The target was an RNA-binding protein from Candidatus Altarchaeales, possibly a single domain of it.

Target sequence: MCESEIYIIHKGTEVMEKFMDEVVFVNVDNDKITFGKMFGEEKDLTGYKIVAIDLLNHRILTEKI

Starting antibody Fv, numbered sequentially along each chain: VH: DVQLVESGGGLVQPGGSLRLSCTVSGISINDYVMTWVRQAPGKGLEYIGYISSGGSTNYADSVKGRFTISKDTSKNTVYLQMNSLRAEDTAVYYCARPGTNFDDDPLWGQGTLVTVSS VL: DIQMTQSPSTLSASVGDRVTITCQSSQNITPFFILSWYQQKPGKAPKLLIYWTRLLESGVPSRFSGSGSGTEFTLTISSLQPDDFATYYCAGTGVDSPLTFGQGTKLEIK

Predicted structure:
Amino acid sequence: MCESEIYIIHKGTEVMEKFMDEVVFVNVDNDKITFGKMFGEEKDLTGYKIVAIDLLNHRILTEKI
Amino acid sequence: DVQLVESGGGLVQPGGSLRLSCTVSGISINDYVMTWVRQAPGKGLEYIGYISSGGSTNYADSVKGRFTISKDTSKNTVYLQMNSLRAEDTAVYYCARPGTNFDDDPLWGQGTLVTVSS
Amino acid sequence: DIQMTQSPSTLSASVGDRVTITCQSSQNITPFFILSWYQQKPGKAPKLLIYWTRLLESGVPSRFSGSGSGTEFTLTISSLQPDDFATYYCAGTGVDSPLTFGQGTKLEIK
Repeated sequence: MCESEIYIIHKGTEVMEKFMDEVVFVNVDNDKITFGKMFGEEKDLTGYKIVAIDLLNHRILTEKI
Repeated sequence: DVQLVESGGGLVQPGGSLRLSCTVSGISINDYVMTWVRQAPGKGLEYIGYISSGGSTNYADSVKGRFTISKDTSKNTVYLQMNSLRAEDTAVYYCARPGTNFDDDPLWGQGTLVTVSS
Repeated sequence: DIQMTQSPSTLSASVGDRVTITCQSSQNITPFFILSWYQQKPGKAPKLLIYWTRLLESGVPSRFSGSGSGTEFTLTISSLQPDDFATYYCAGTGVDSPLTFGQGTKLEIK
């Protein structure tokens, strides 16, 4: 399965916080990003942007705007 | 203005315990990941751990099991509880708040010195 | 884990000099490894200069620049000023690599 992990990068301290795993879809609407698992669980990040997608390792990196 | 002020450092014997505080003004600690970093005298920087806005924690292997990060929202304060202290834990301890892509620069406190010695 | 090794450990230079500090990783760094540069003066907290290898932090003078890829990364100061005498650290982090600092480079007045 090409399930993804979602990370938040905390600029200036460079902490990488795992936000969510087993993500199968991502919806982007302006500064709101919605992440969903195969079976129902959804989480949002508002005021964030995607800064990198690691397609090989199935990782999505985000930062607060 | 936003300020981070560390306190609670001092002299403690090996095996002892000490709790550091990071008192934050100008923002809510519940809006940010708060991070502890230390620096031994004459040495480089070392990551300790963080507490997320939601209260989740992460620790470096060197302190896992001995150090605990917590927060008190009513006092807008982050704590670092240090147990089973060793000489190698002697350092200046900094708390830090991350920045953003717009107007918020990363902020670090001035640090508090912990000396672990007999 | 990835180790970060800085060179030189100490660098003596004069105002107006161009200086270059190198940071090497123990393994080839993927494009998603975040490499940052910090400046620290005695008795002060570190100050972020550059993140994502080359992105200059707000308020940092344009004489500072960063570059690199793979295993070798550099911080360059194009014309050294009196305020630039400090210790410089690289720092790297990735999903599989906890935050790791280089050992530091002390930049001293010649």

All structures and binding outcomes described here were computational predictions, and none was measured.

The first candidate combined heavy-chain I29V with light-chain F32L and probably made no real difference to predicted affinity. Heavy-chain position 29 had no steady target contact with either residue. In light-chain CDR-L1, leucine kept the phenylalanine's packing on target Ala52 and Asp54 while exchanging Ile53 for Leu61, suggesting that a smaller hydrophobic group could serve here. The starting design remained the running best.

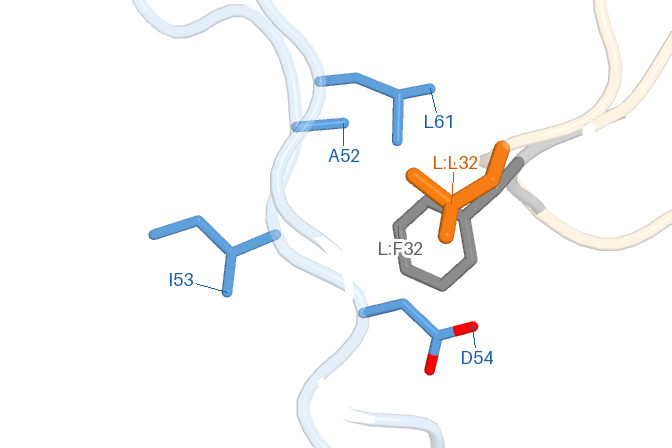
Light-chain F32L is shown beside target Ala52, Ile53, Asp54 and Leu61, with the old side chain gray, the new one orange and target residues blue. In every panel, a dashed line is a polar contact in that particular model; the text counts only contacts that most of the models share.

The candidate with heavy-chain P98R and N101F was predicted to bind worse. In CDR-H3, Pro98 had packed on target His10, and Asn101 had hydrogen-bonded to target Glu63 and the Lys64 backbone. Phenylalanine cannot make such side-chain bonds, but the candidate could not be placed reliably on the target, and neither mutation could be singled out.

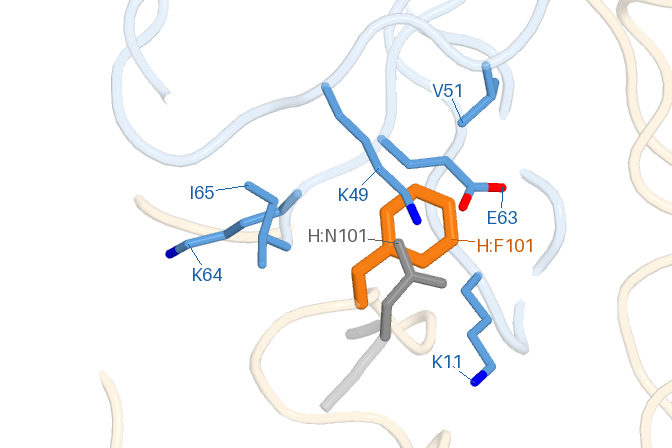
Heavy-chain N101F, laid onto the earlier design's pose, is shown near target Glu63, Lys64 and Ile65.

Given light-chain L99F, the candidate was expected to fall short of the running best. Leu99 of CDR-L3 had rested against target Glu14. The modelled binding position became uncertain with phenylalanine, possibly because the site lacked room for a rigid ring.

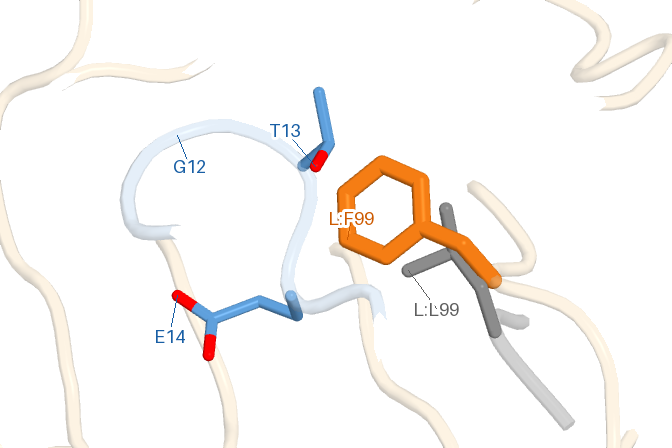
Light-chain L99F is shown near target Gly12, Thr13 and Glu14.

For light-chain P31G with V95P, the predicted outcome was, in a word, better. In CDR-L3, Pro95 kept valine's packing on target Tyr7 and Arg59 and added Met16. Gly31 grazed target Asp54 and Asn57, where proline had made no steady contact, and neighboring light-chain Phe32 gained target Arg59, Ile60 and Leu61. Despite some packing lost elsewhere, the two loops may have settled more closely onto the target strands. Their contributions were not separated, and both mutations were carried forward.

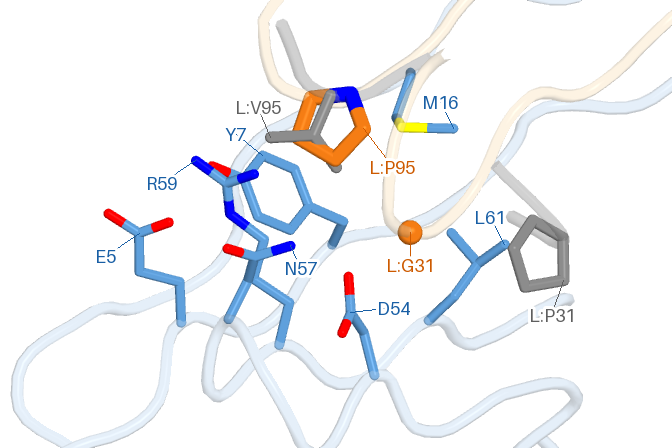
Light-chain V95P and P31G are shown with target Tyr7, Met16, Asp54, Asn57 and Arg59.

When light-chain I34V was applied, predicted binding stayed flat. The shorter CDR-L1 side chain held target Ile9 but lost Met16. Gains elsewhere, including a hydrogen bond from light-chain Tyr38 to target Glu14, may have compensated. Ile34 was retained.

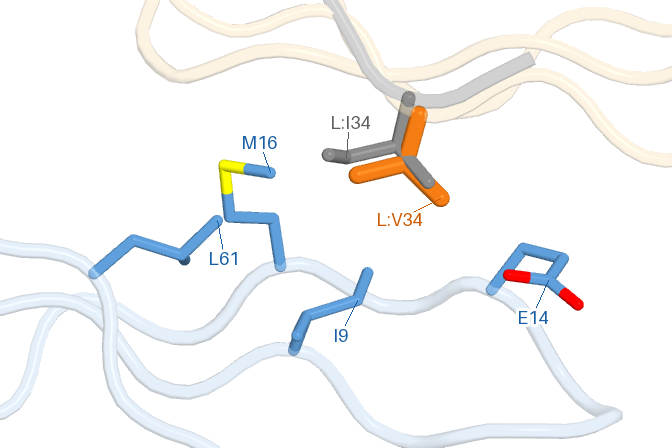
Light-chain I34V is shown with target Ile9, Glu14, Met16 and Leu61.

Light-chain Y51E was read as a probable gain in affinity. This framework tyrosine had only packed on target Lys11, whereas glutamate formed a salt bridge with it and packed on target Glu14. Pairing with the lysine, which light-chain Glu57 had engaged from the start, apparently outweighed the closeness of the like-charged target Glu14 and Glu63. The candidate became the running best.

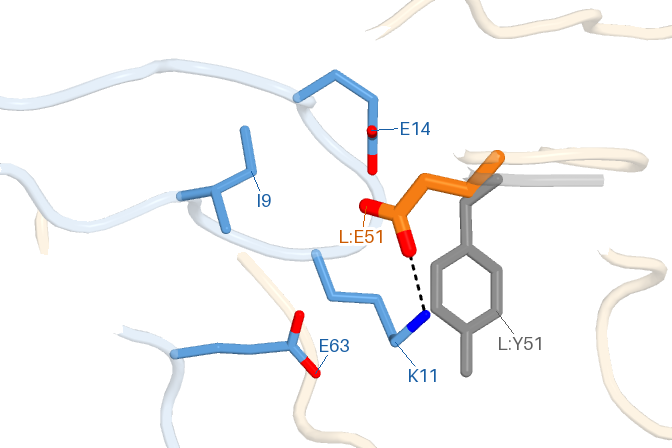
Light-chain Y51E is shown with target Lys11, Glu14 and Glu63.

The light-chain P95E candidate bound worse in the prediction. Glutamate formed a salt bridge with target Arg59, but gave up proline's packing on Tyr7 and Met16 and sat near the negatively charged Asp54. Nonpolar contact therefore seemed more useful here than an added ion pair, and Pro95 stayed.

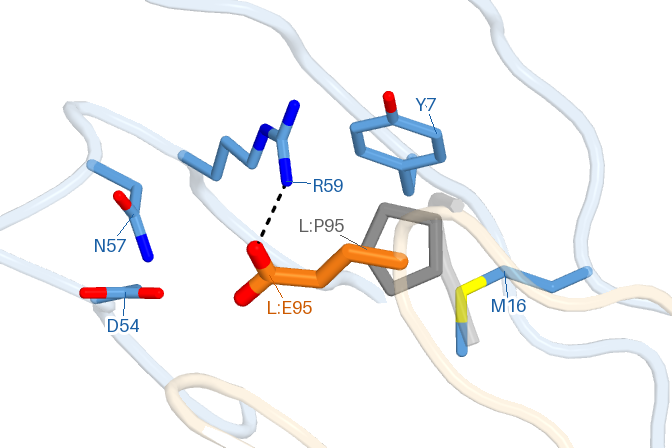
Light-chain P95E is shown with target Tyr7, Met16, Asp54 and Arg59.

With heavy-chain P98G and light-chain D96N, the candidate was expected to trail the running best. Gly98 only brushed target His10, Lys11 and Thr13, where proline had packed on His10. In CDR-L3, neutral Asn96 lost aspartate's salt bridge with target Arg59. Either loss could have been responsible, and neither mutation was kept.

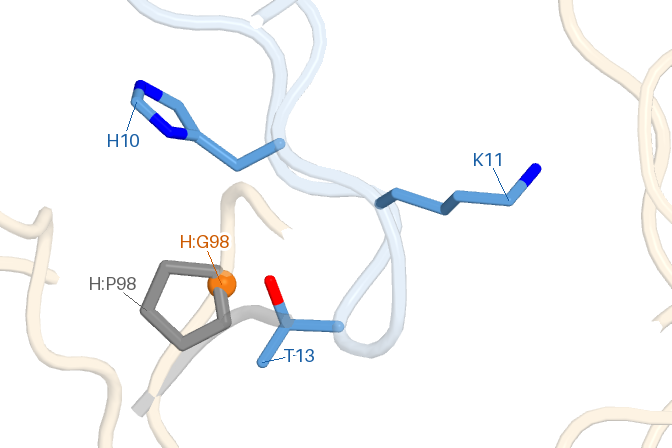
Heavy-chain P98G is shown with target His10, Lys11 and Thr13.

The predicted effect of heavy-chain Y50W with N101R was best summed up as neutral. In CDR-H2, tryptophan preserved tyrosine's packing on target Val15 and Glu17 but lost its hydrogen bond to the Lys18 backbone. Arg101 replaced asparagine's hydrogen bonds to target Lys11 and Glu63 with a salt bridge to Glu63, while approaching the positively charged target Lys49. These exchanges may have offset one another, and the running best was unchanged.

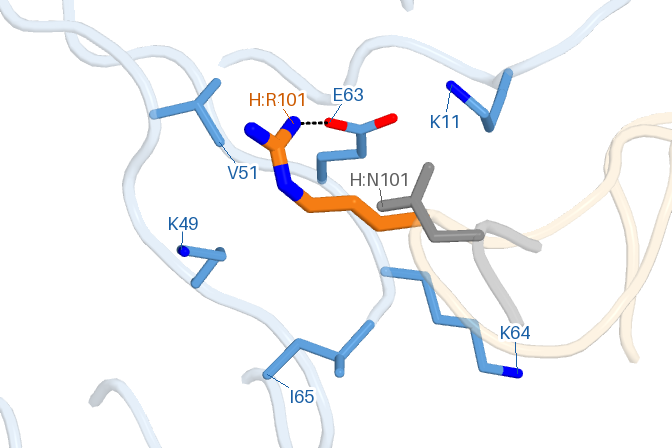
Heavy-chain N101R is shown with target Lys11, Lys49, Glu63, Lys64 and Ile65.

When heavy-chain P98S was introduced, predicted binding went down. Serine still packed on target His10, although light-chain Ser36 lost its hydrogen bond to target Glu14. The direct contact did not explain the decline. Since the arginine and glycine candidates had also fared worse, albeit with second mutations, proline's ring may have been holding CDR-H3 in a favorable shape.

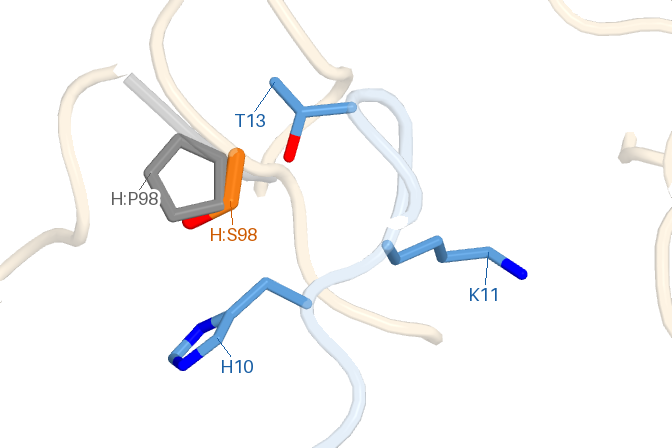
Heavy-chain P98S is shown with target His10, Lys11 and Thr13.

Heavy-chain Y50N with light-chain D96G amounted to a probable loss in predicted affinity. Asn50 retained target Val15 but no longer reached Glu17 or the Lys18 backbone, and Gly96 gave up the salt bridge with target Arg59. The result was consistent with a preference for an aromatic residue at the first site and an acidic one at the second, without isolating either.

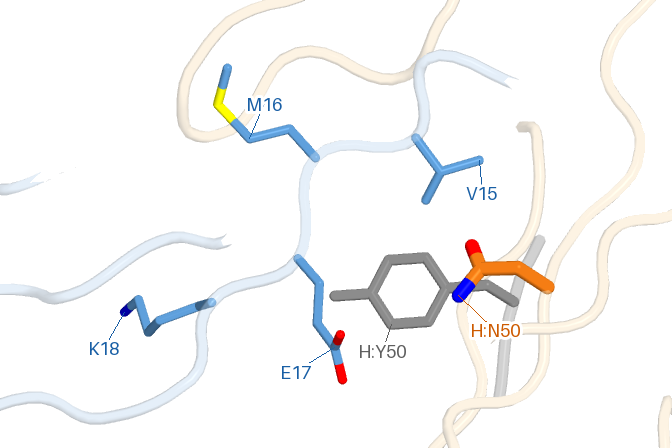
Heavy-chain Y50N is shown with target Val15, Met16, Glu17 and Lys18.

The candidate carrying heavy-chain Y50K and S52D was predicted to bind far worse. Lys50 packed only on target Val15 and formed no salt bridge with Glu17. Asp52, also in CDR-H2, kept serine's contact with target Glu17 but placed a negative charge beside it. Lost aromatic packing and charge repulsion may both have contributed, and the pair was discarded.

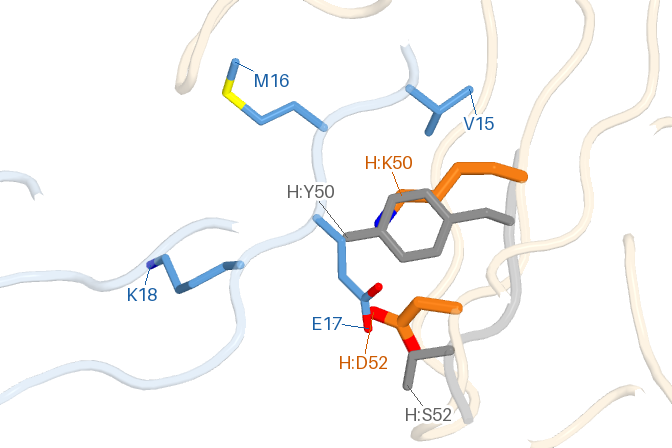
Heavy-chain Y50K and S52D are shown with target Val15, Met16, Glu17 and Lys18.

Given light-chain W52F, the candidate was expected to surpass the running best. The CDR-L2 tryptophan had been packing on target Leu61. Phenylalanine instead met target Ile9, Val51 and Glu63, while light-chain Ile34 took up Leu61. The smaller ring apparently fitted this largely hydrophobic patch better, even though heavy-chain Asn101 and light-chain Ser36 lost hydrogen bonds to target Glu63 and Glu14, respectively. The mutation was carried forward.

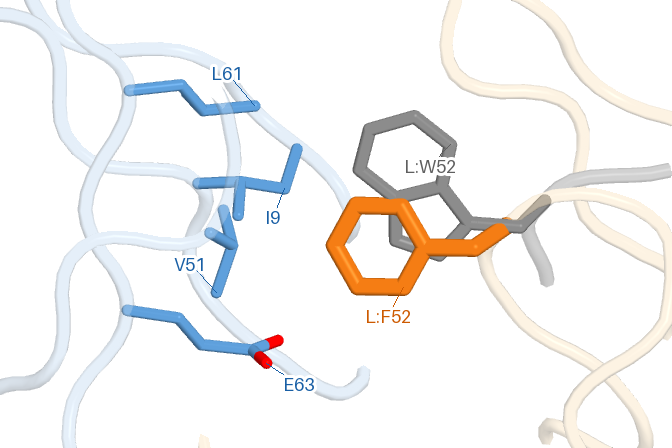
Light-chain W52F is shown with target Ile9, Val51, Leu61 and Glu63.

For heavy-chain T35I, the prediction came down to one word: worse. Isoleucine packed on target Thr13 and Val15 just as the CDR-H1 threonine had, and light-chain Phe52 lost target Ile9. The extra hydrophobic bulk thus reached no new partner, but the contacts gave no clear reason for the decline. Thr35 stayed.

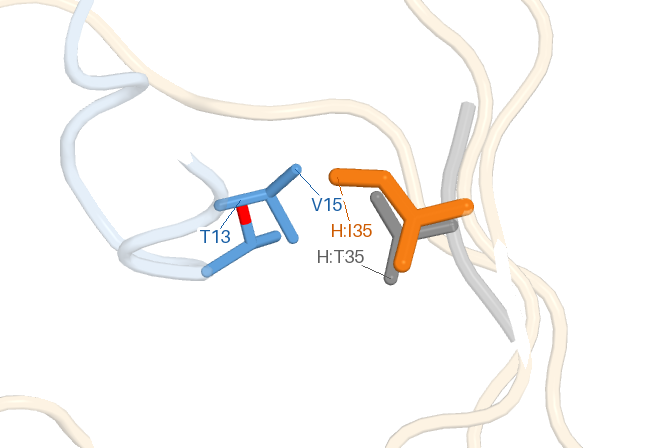
Heavy-chain T35I is shown with target Thr13 and Val15.

With heavy-chain G99E in place, predicted binding held level. Glutamate kept the backbone hydrogen bond between CDR-H3 and target Lys11 and added packing on that lysine, but formed no salt bridge. Light-chain Phe52 again lost target Ile9. The mutation was not adopted on its own.

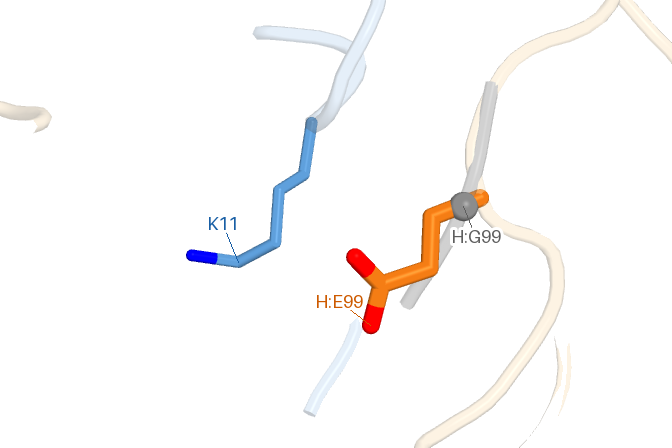
Heavy-chain G99E is shown with target Lys11.

Heavy-chain G99E together with light-chain F32L was judged a probable gain in predicted affinity. Glu99 kept the backbone bond and packed on target Lys11 and Gly12, and light-chain Ser36 regained its hydrogen bond to target Glu14. Leu32 touched only target Asp54, whereas phenylalanine had also covered Ala52, Ile53 and Arg59 through Leu61, so its contacts did not account for the gain. Because G99E alone had been neutral, F32L appeared to help in this context, although it had shown no benefit alongside heavy-chain I29V in the starting design. Both mutations entered the running best.

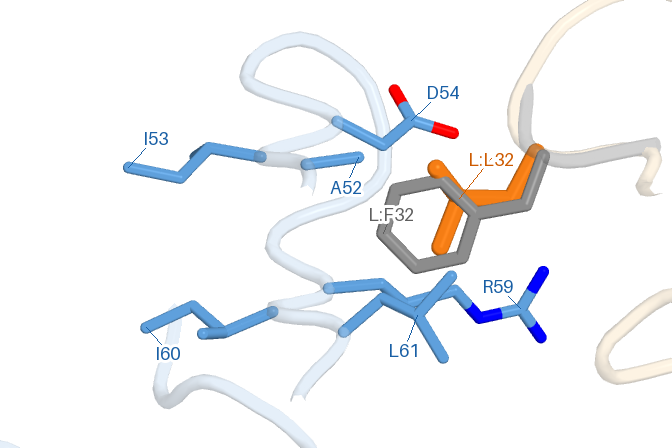
Light-chain F32L is shown with target Ala52, Ile53, Asp54, Arg59, Ile60 and Leu61.

The candidate with light-chain L32T and L99M bound far worse in the prediction. Thr32 kept target Asp54 and added Leu61, and Met99 packed on target Glu14 as leucine had. However, light-chain Ser36 and Tyr38 both lost their packing on Glu14. A disturbed fit around that glutamate would agree with the L99F result, but the two mutations were not separated, and neither was kept.

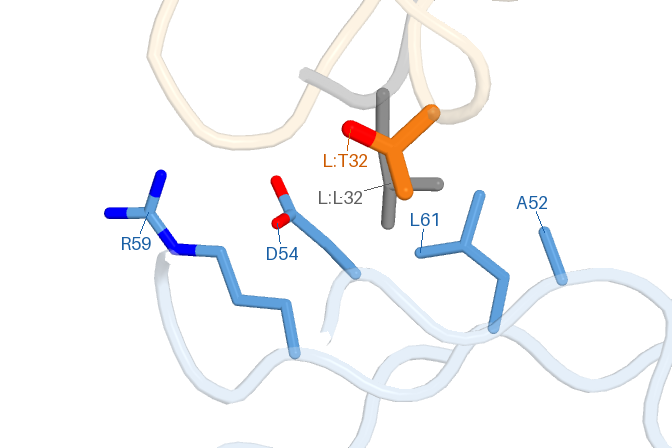
Light-chain L32T is shown with target Ala52, Asp54, Arg59 and Leu61.

With light-chain P95F, the candidate was expected to fall below the running best. Phenylalanine kept proline's packing on target Tyr7, Met16 and Arg59 and added Leu61, while light-chain Ser36 lost its hydrogen bond to target Glu14. Broader contact was thus not enough. As glutamate had also fared worse here, proline's compact shape or its restraint of CDR-L3 may have mattered.

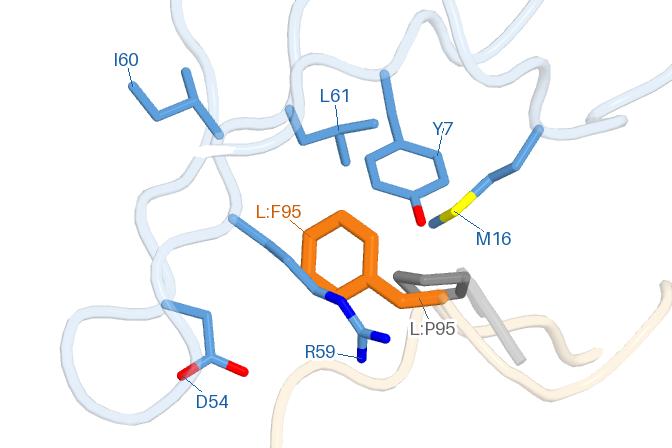
Light-chain P95F is shown with target Tyr7, Met16, Arg59 and Leu61.

The best design overall carried heavy-chain G99E and light-chain P31G, F32L, Y51E, W52F and V95P. It had a confidently modelled interface and was predicted to bind far better than the starting design.

Final design: VH: DVQLVESGGGLVQPGGSLRLSCTVSGISINDYVMTWVRQAPGKGLEYIGYISSGGSTNYADSVKGRFTISKDTSKNTVYLQMNSLRAEDTAVYYCARPETNFDDDPLWGQGTLVTVSS VL: DIQMTQSPSTLSASVGDRVTITCQSSQNITGLFILSWYQQKPGKAPKLLIEFTRLLESGVPSRFSGSGSGTEFTLTISSLQPDDFATYYCAGTGPDSPLTFGQGTKLEIK

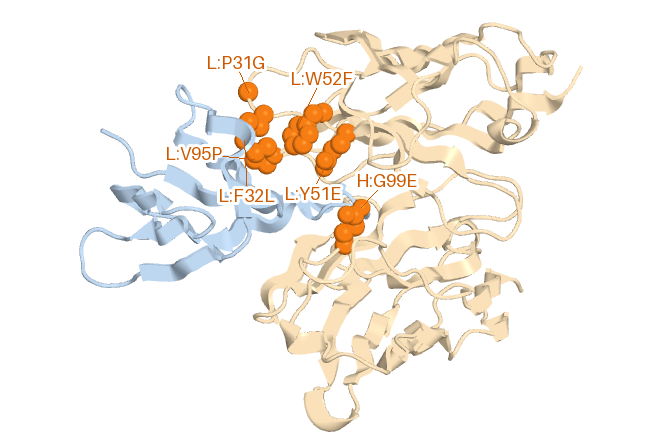
The whole final complex is shown with the target pale blue, the binder pale orange and the side chains that differ from the start as orange spheres.

Taken together, the predictions favored a binder that gripped the target's loop at Lys11 and the strands flanking it. Target Lys11 was best served by acidic light-chain residues at 51 and 57 and a backbone hydrogen bond from heavy-chain position 99. Target Glu14 was held by light-chain Ser36, Tyr38, Leu48 and Leu99, and light-chain Tyr38 also bonded to the loop's backbone. Heavy-chain Pro98 was preferred against target His10, and Thr35 beside Val15.

On the strands, the predictions favored moderately sized nonpolar light-chain residues: phenylalanine at 52 against target Val51, isoleucine or valine at 34 against Ile9, proline at 95 against Tyr7 and Met16, and leucine at 32 when paired with heavy-chain Glu99. With less certainty, since the evidence came from paired mutations, they favored an aromatic residue at heavy-chain 50 over target Val15 and Glu17, and aspartate at light-chain 96 opposite target Arg59.

The changes to avoid were replacing heavy-chain Pro98 or light-chain Pro95, enlarging heavy-chain Thr35 or light-chain Leu99, and probably placing an acid at heavy-chain 52 beside target Glu17. Neither an extra salt bridge nor broader packing reliably improved predicted binding unless it also suited the surrounding fit.